Designing a minibinder against a nitroreductase family protein

The target was a nitroreductase family protein, or possibly one domain of it: MELLDVMLKRRSTRKFNQEPITKEELDKILASALLAPTSMNRKPCNFMVVERKETLEELSKAKDHGADLISGADKAIVVVADTFLADTWIEDSSIALTYMHLMAAELDIGSCWVQIHLRSRDGVDSEEIVREILKIDDYYRVVGILALGHSDNIPKPHSLEDIDKNKIHFLV

The starting binder had 65 residues: FMGNLKEKFPSYTDFEIQQLHDDFRQGNLAVLIKKLRHFADKSSGPEREAAERLARDAEAAEARR

Predicted structure:
């Protein structure tokens, strides 16, 4: 499958069935995250794999809106970035999340990027809630969580005809 | 140099202990020092003293490079 075809196929999936993700499938997704480029090759991200239903439930409550889907996922991967190691943790985390999102699409696994950075639950910083769930120190930052699972209803692929070419500017 | 960090820092999780080992192994002494000083600031008693001592040792090692 060509890379562009994978990019067209990638859609956010928010409802998952009960088919488990295999170890082989998970290993490929995690490998893609570890292959993602980082600024100065600092590799500040660690990938916390969450499989227990109780922990998925806790994560689903980490923000006011948009995390409920996590409780139905087979797995979630929390990207935790070491900010003593890198100041580009937003960029590095986002590239890793995107690599995993694309690898999941290649494998026909549903996924959804759940934003944590700049979100809250009842006025409490969602990153703090996630750090408490994971029992990690406050210099670890969390851009997002990738929820993963198979789905019976895969959204229709994007079309190249629908892209907004007005965002492209050629400068002379 | 690093010794048994789990024994020295029972309040740290296995994940946090492994990160300190990785920082040392990769030669990231400045990062290791920052983490040890951060932990010391939040700690008391033997853990604080162990973190402060290890940070001083890491500073001395960095100065010799």

The site combined the target's strand residues Asn46, Met48, Val80 and Asp82 with two loop stretches, Phe84 to Leu85 and Lys135 to Tyr140. It offered hydrophobic side chains alongside three aspartates, and the binder faced it with its first two helices.

All the structures and binding outcomes here were computed, and none was measured. Each candidate carried mutations to the best design so far, and these were kept only if it came out ahead.

Candidate 1 had arginine in place of Phe15 and aspartate in place of Lys34. Phe15, on the first helix, had rested against the target's Asn46, Met48, Ile136 and Tyr140, while Lys34, on the second, leaned on its Phe84. With these mutations, predicted association deteriorated sharply. No reliable pose emerged, perhaps because arginine brought charge into a largely hydrophobic patch.

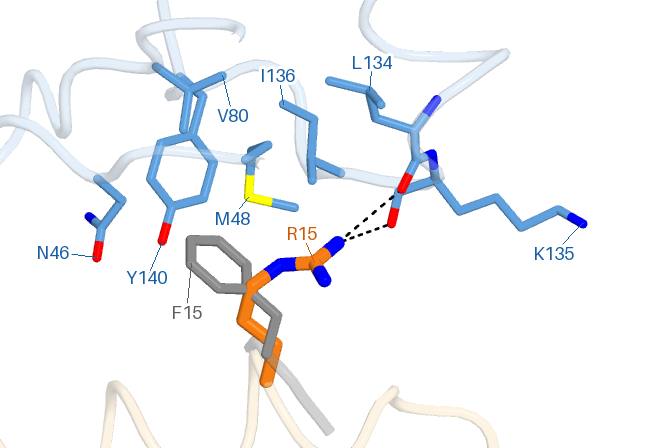
Arginine (orange) in place of Phe15 (gray), with target residues (blue) including Met48, Ile136 and Tyr140. These views use one predicted model apiece and draw its polar contacts as dashes; some don't hold up in repeat predictions, and the text doesn't count them.

Candidate 2 had tyrosine in place of Phe15 and isoleucine in place of Lys42, which had formed a salt bridge with the target's Asp137. Introducing them greatly decreased predicted affinity, leaving the placement uncertain. The added hydroxyl may have fitted poorly, or the lost charge may have mattered.

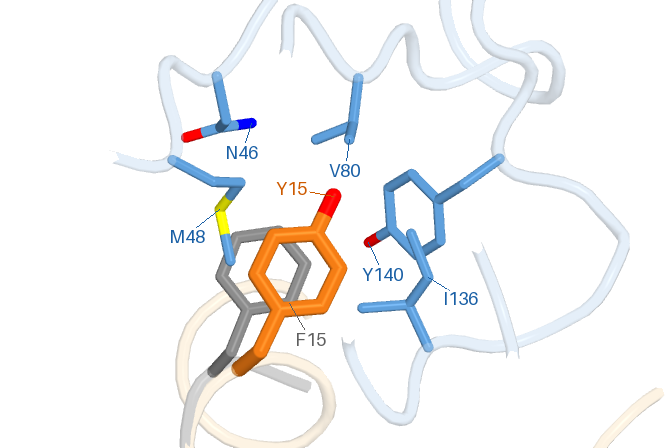
Tyrosine in place of Phe15, overlaid on the earlier pose near the target's Met48, Val80 and Ile136.

Candidate 3 had isoleucine in place of Phe15, glutamine in place of Glu16 and arginine in place of Lys34. Glu16 had hydrogen-bonded to the backbone of the target's Asp137, close to that residue's own negative charge. The model suggested far lower affinity, with no dependable arrangement. Isoleucine, though hydrophobic, may not have filled the ring's space.

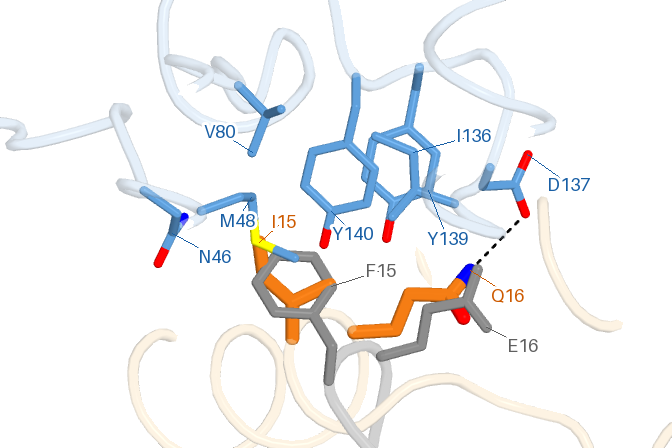
Isoleucine and glutamine in place of Phe15 and Glu16, near the target's Ile136, Asp137 and Tyr140.

Candidate 4 had alanine in place of Glu16, asparagine in place of Lys35 and isoleucine in place of Lys42. Lys35 had paired with the target's Asp82 and lain against its Phe84 and Tyr139. These mutations were predicted to weaken binding greatly. The binder found no clear position, plausibly because both salt-bridging lysines were gone.

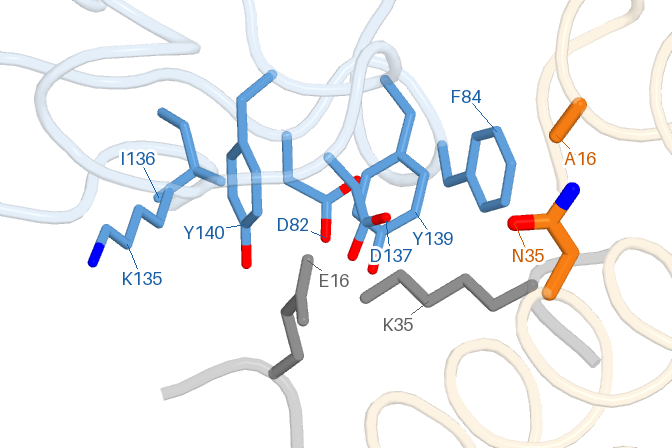
Asparagine and alanine in place of Lys35 and Glu16, near the target's Asp82, Phe84 and Asp137.

Candidate 5 had methionine in place of Glu16 and glutamates in place of Lys34 and Lys35, both neighbours of the target's Phe84. Once these were introduced, binding was expected to be much weaker. The pose was unresolved, and the new acids may have repelled the target's Asp82.

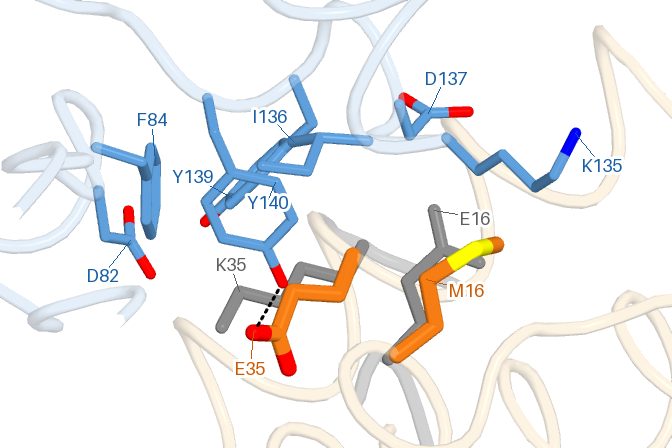
Glutamate and methionine in place of Lys35 and Glu16, near the target's Asp82, Asp137 and Tyr139.

Candidate 6 had leucine in place of Phe15, phenylalanine in place of Asn28 and tyrosine in place of His38. Asn28, in a loop, had grazed the target's Leu85. His38 had touched the target's Phe84 and Tyr139 and hydrogen-bonded to its Asp137 and Asp138. With these mutations, modelled association fell steeply. No trustworthy complex formed, and bulkier tyrosine may have been unable to reproduce histidine's bonds.

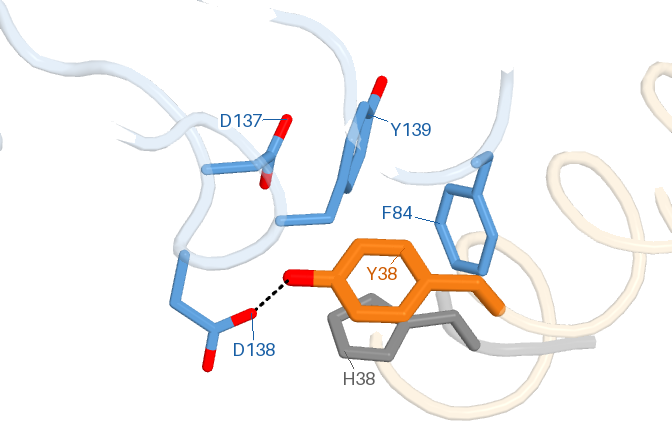
Tyrosine in place of His38, near the target's Phe84, Asp137, Asp138 and Tyr139.

Candidate 7 had isoleucine in place of both Thr13 and Phe15, and arginine in place of Lys42. Thr13, another loop residue, had only brushed the target's Lys135. Introducing these cut predicted affinity severely and left the pose in doubt. Arginine preserved the charge, so suspicion fell more on the missing ring.

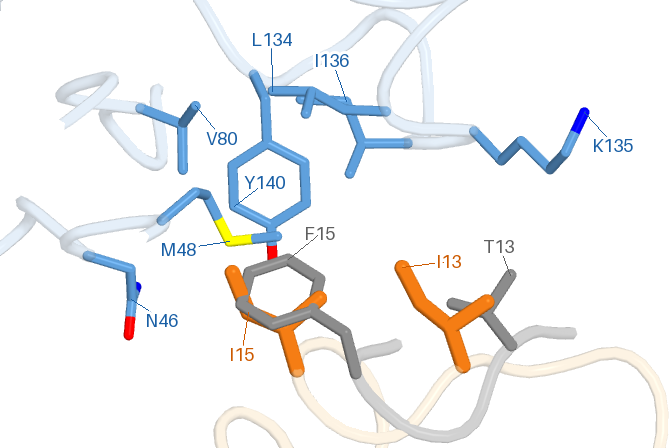
Isoleucines in place of Phe15 and Thr13, near the target's Met48, Lys135 and Ile136.

Candidate 8 had proline in place of Phe15, histidine in place of Lys35 and aspartate in place of Lys42, the lysines having paired with the target's Asp82 and Asp137. The model put affinity far below its previous level, without a credible pose. Proline can distort a helix, and the aspartate probably turned attraction into repulsion.

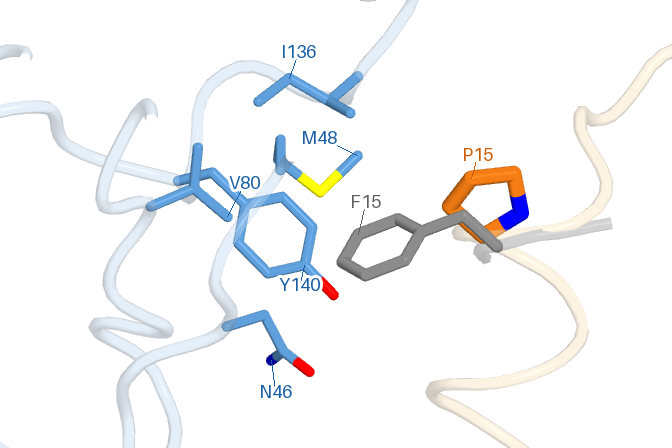
Proline in place of Phe15, overlaid on the earlier pose near the target's Asn46, Met48 and Tyr140.

Candidate 9 had serine in place of Glu16 and lysine in place of Val31, which had sat against the target's Phe84 and Leu85. The pair was predicted to weaken binding drastically. No firm placement emerged, possibly because a charged group suited those two hydrophobic neighbours poorly.

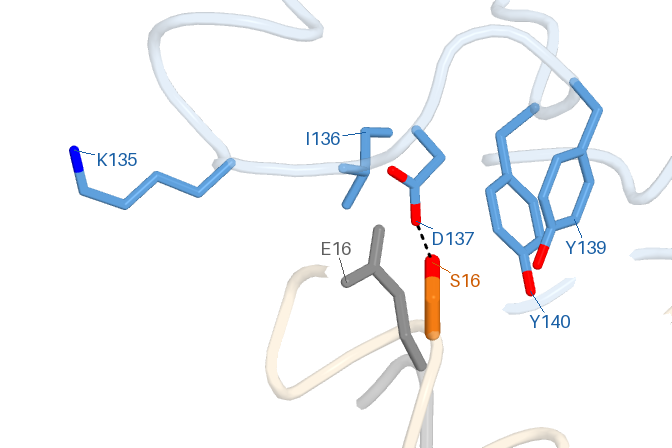
Serine in place of Glu16, near the target's Ile136, Asp137 and Tyr139.

Candidate 10 had valine in place of Phe15, alanine in place of Gln19 and glutamine in place of Lys35. Gln19, on the first helix, had hydrogen-bonded to the target's Asn46. Once these went in, expected binding dropped a long way. The pose was unreliable, perhaps from losing ring packing and a salt bridge together.

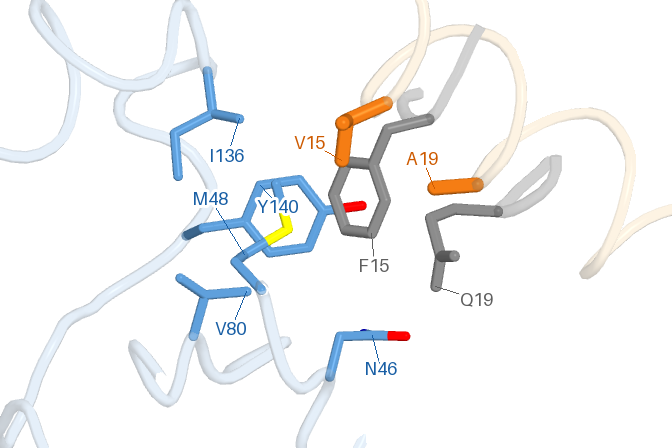
Valine and alanine in place of Phe15 and Gln19, near the target's Asn46, Met48 and Tyr140.

Candidate 11 had leucine in place of Tyr12, asparagine in place of Glu16 and threonine in place of Gln19. Tyr12 had made no steady target contact, while the others had bonded to the target's Asp137 and Asn46. With these mutations, predicted association improved, and this became the best design so far. Asn16 hydrogen-bonded to Asp137 without bringing a like charge, a plausible source of the gain. Thr19 only skimmed the target's Asn46 and Tyr140, and Leu12 had no steady contact either. The binder's His38 traded its hydrogen bond to Asp137 for packing.

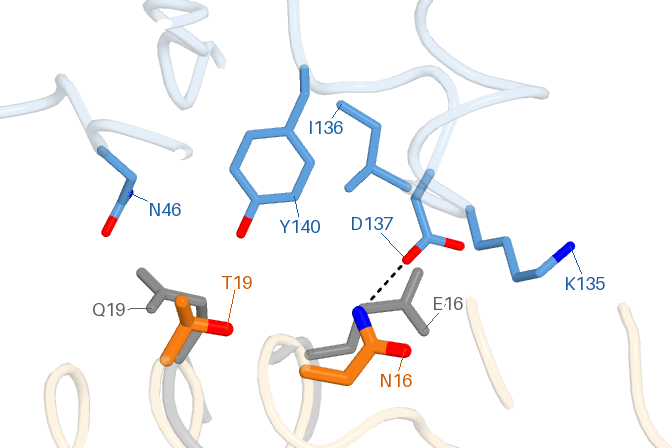
Asparagine and threonine in place of Glu16 and Gln19, near the target's Asn46, Asp137 and Tyr140.

Candidate 12 had asparagine in place of Phe15, histidine in place of Asn16 and methionine in place of Thr19, all on the helix facing the target's Asn46 and Asp137. Introducing them lowered predicted affinity greatly, with no convincing pose. A small polar side chain was probably a poor substitute for the ring.

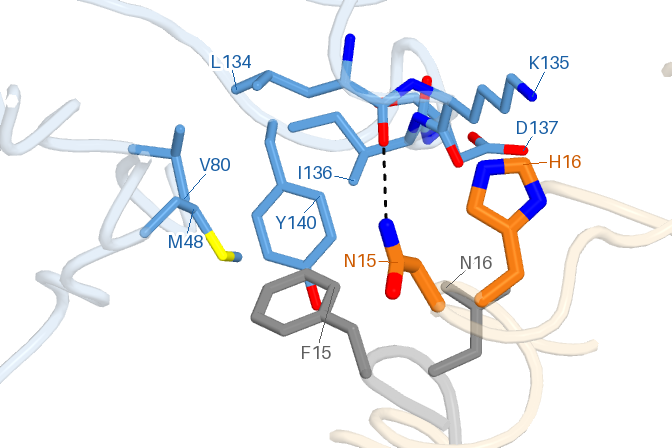
Asparagine and histidine in place of Phe15 and Asn16, near the target's Met48, Ile136 and Asp137.

Candidate 13 had proline in place of Lys34, threonine in place of Lys35 and arginine in place of Lys42. These lysines had reached the target's Phe84, Asp82 and Asp137, respectively. The model suggested much lower affinity and could not settle on a pose. Proline may have disrupted the second helix, and threonine could not form a salt bridge.

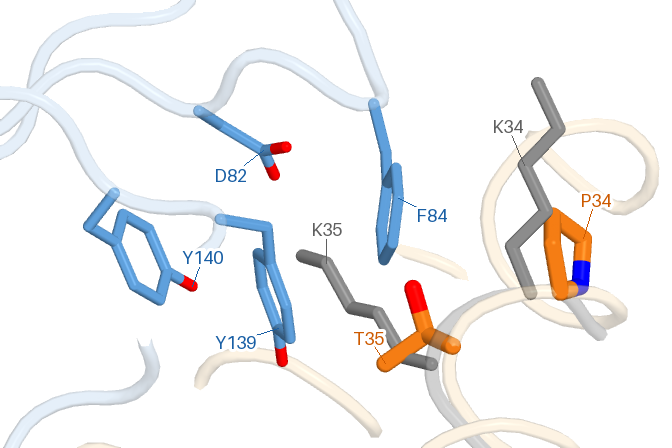
Threonine and proline in place of Lys35 and Lys34, overlaid on the earlier pose near the target's Asp82 and Phe84.

Candidate 14 had tyrosines in place of Asn28, at the edge of the target's Leu85, and Lys35, the partner of its Asp82. These were predicted to weaken binding substantially. The placement was uncertain, hinting that extra rings could not make up for the lysine's charge.

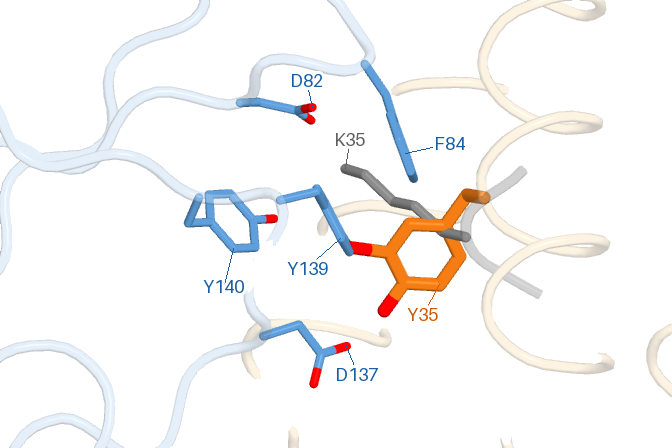
Tyrosine in place of Lys35, near the target's Asp82, Phe84 and Tyr139.

Candidate 15 had leucine in place of Phe9, aspartate in place of Gln26 and lysine in place of Glu62. Located in a loop, the first helix and the third helix, none had touched the target steadily. Once they were introduced, binding was expected to improve, and all three were kept. The new residues made no steady contacts either, so the interface did not explain the gain.

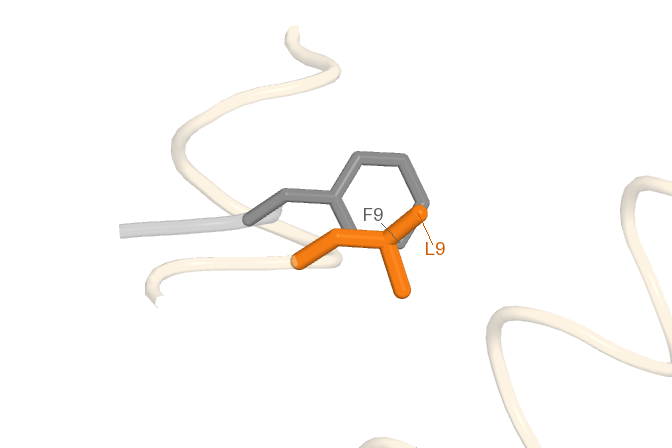
Leucine in place of Phe9, with no target residue close enough to draw.

Candidate 16 had glutamate in place of Asn16, glutamine in place of Arg53 and arginine in place of Lys62. Only Asn16 had held a steady contact, its hydrogen bond to the target's Asp137. With these mutations, predicted association deteriorated. Glu16 lacked that bond and again put negative charge beside Asp137, while the binder's His38 switched back from packing to hydrogen-bonding there. Repulsion seemed the likeliest cause, although the two mutations on the third helix could have contributed.

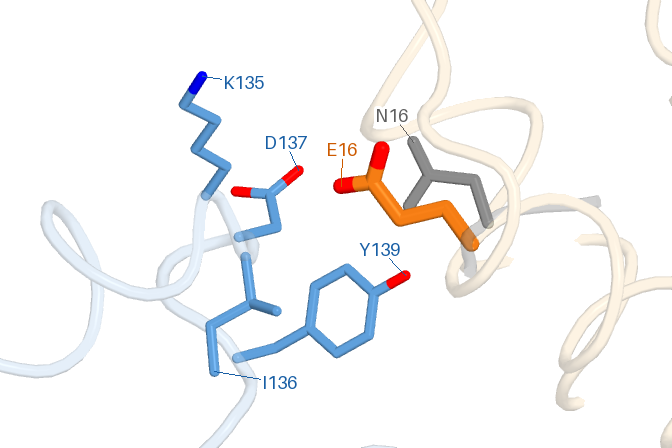
Glutamate in place of Asn16, near the target's Lys135, Asp137 and Tyr139.

Candidate 17 had valine in place of Ile33, on the second helix, and glutamine in place of the terminal Arg65. Neither had made lasting contact with the target. Introducing them increased predicted affinity, and both were kept. Their replacements also lacked steady contacts, leaving the improvement unexplained.

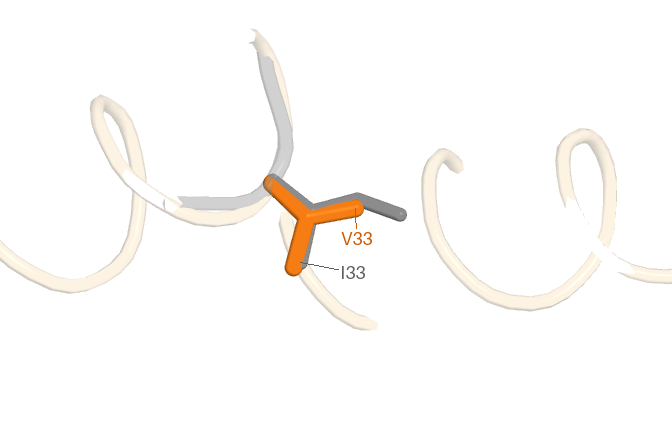
Valine in place of Ile33, with no target residue close enough to draw.

The best design overall combined the mutations of candidates 11, 15 and 17. It had a confidently modelled interface and was predicted to bind far better than the start: FMGNLKEKLPSLTDFNIQTLHDDFRDGNLAVLVKKLRHFADKSSGPEREAAERLARDAEAAKARQ

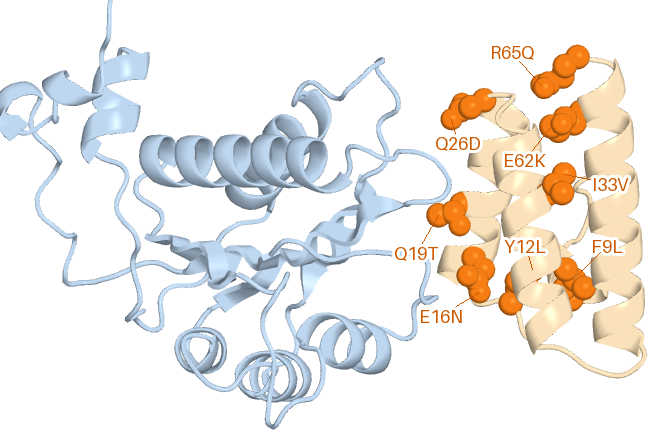
The final complex, with the target pale blue, the binder pale orange and side chains that differ from the start as orange spheres.

So what did this target want? Because mutations always came in groups, each preference is an inference. The predictions favored phenylalanine at binder position 15, against the target's Asn46, Met48, Ile136 and Tyr140; every candidate that replaced it, even with tyrosine or leucine, fared far worse. At position 16, they favored asparagine, a neutral hydrogen-bond partner for the target's Asp137, though candidates with other uncharged residues there did poorly.

On the second helix, the predictions favored hydrophobic Val31 against the target's Phe84 and Leu85, Lys34 along its Phe84, and His38 beside its Asp137 to Tyr139 loop. Lys35 and Lys42 supplied positive charges for the target's Asp82 and Asp137. The predictions argued against acids at positions 16, 34, 35 and 42, charge on the hydrophobic patches, and proline within the contacting helices.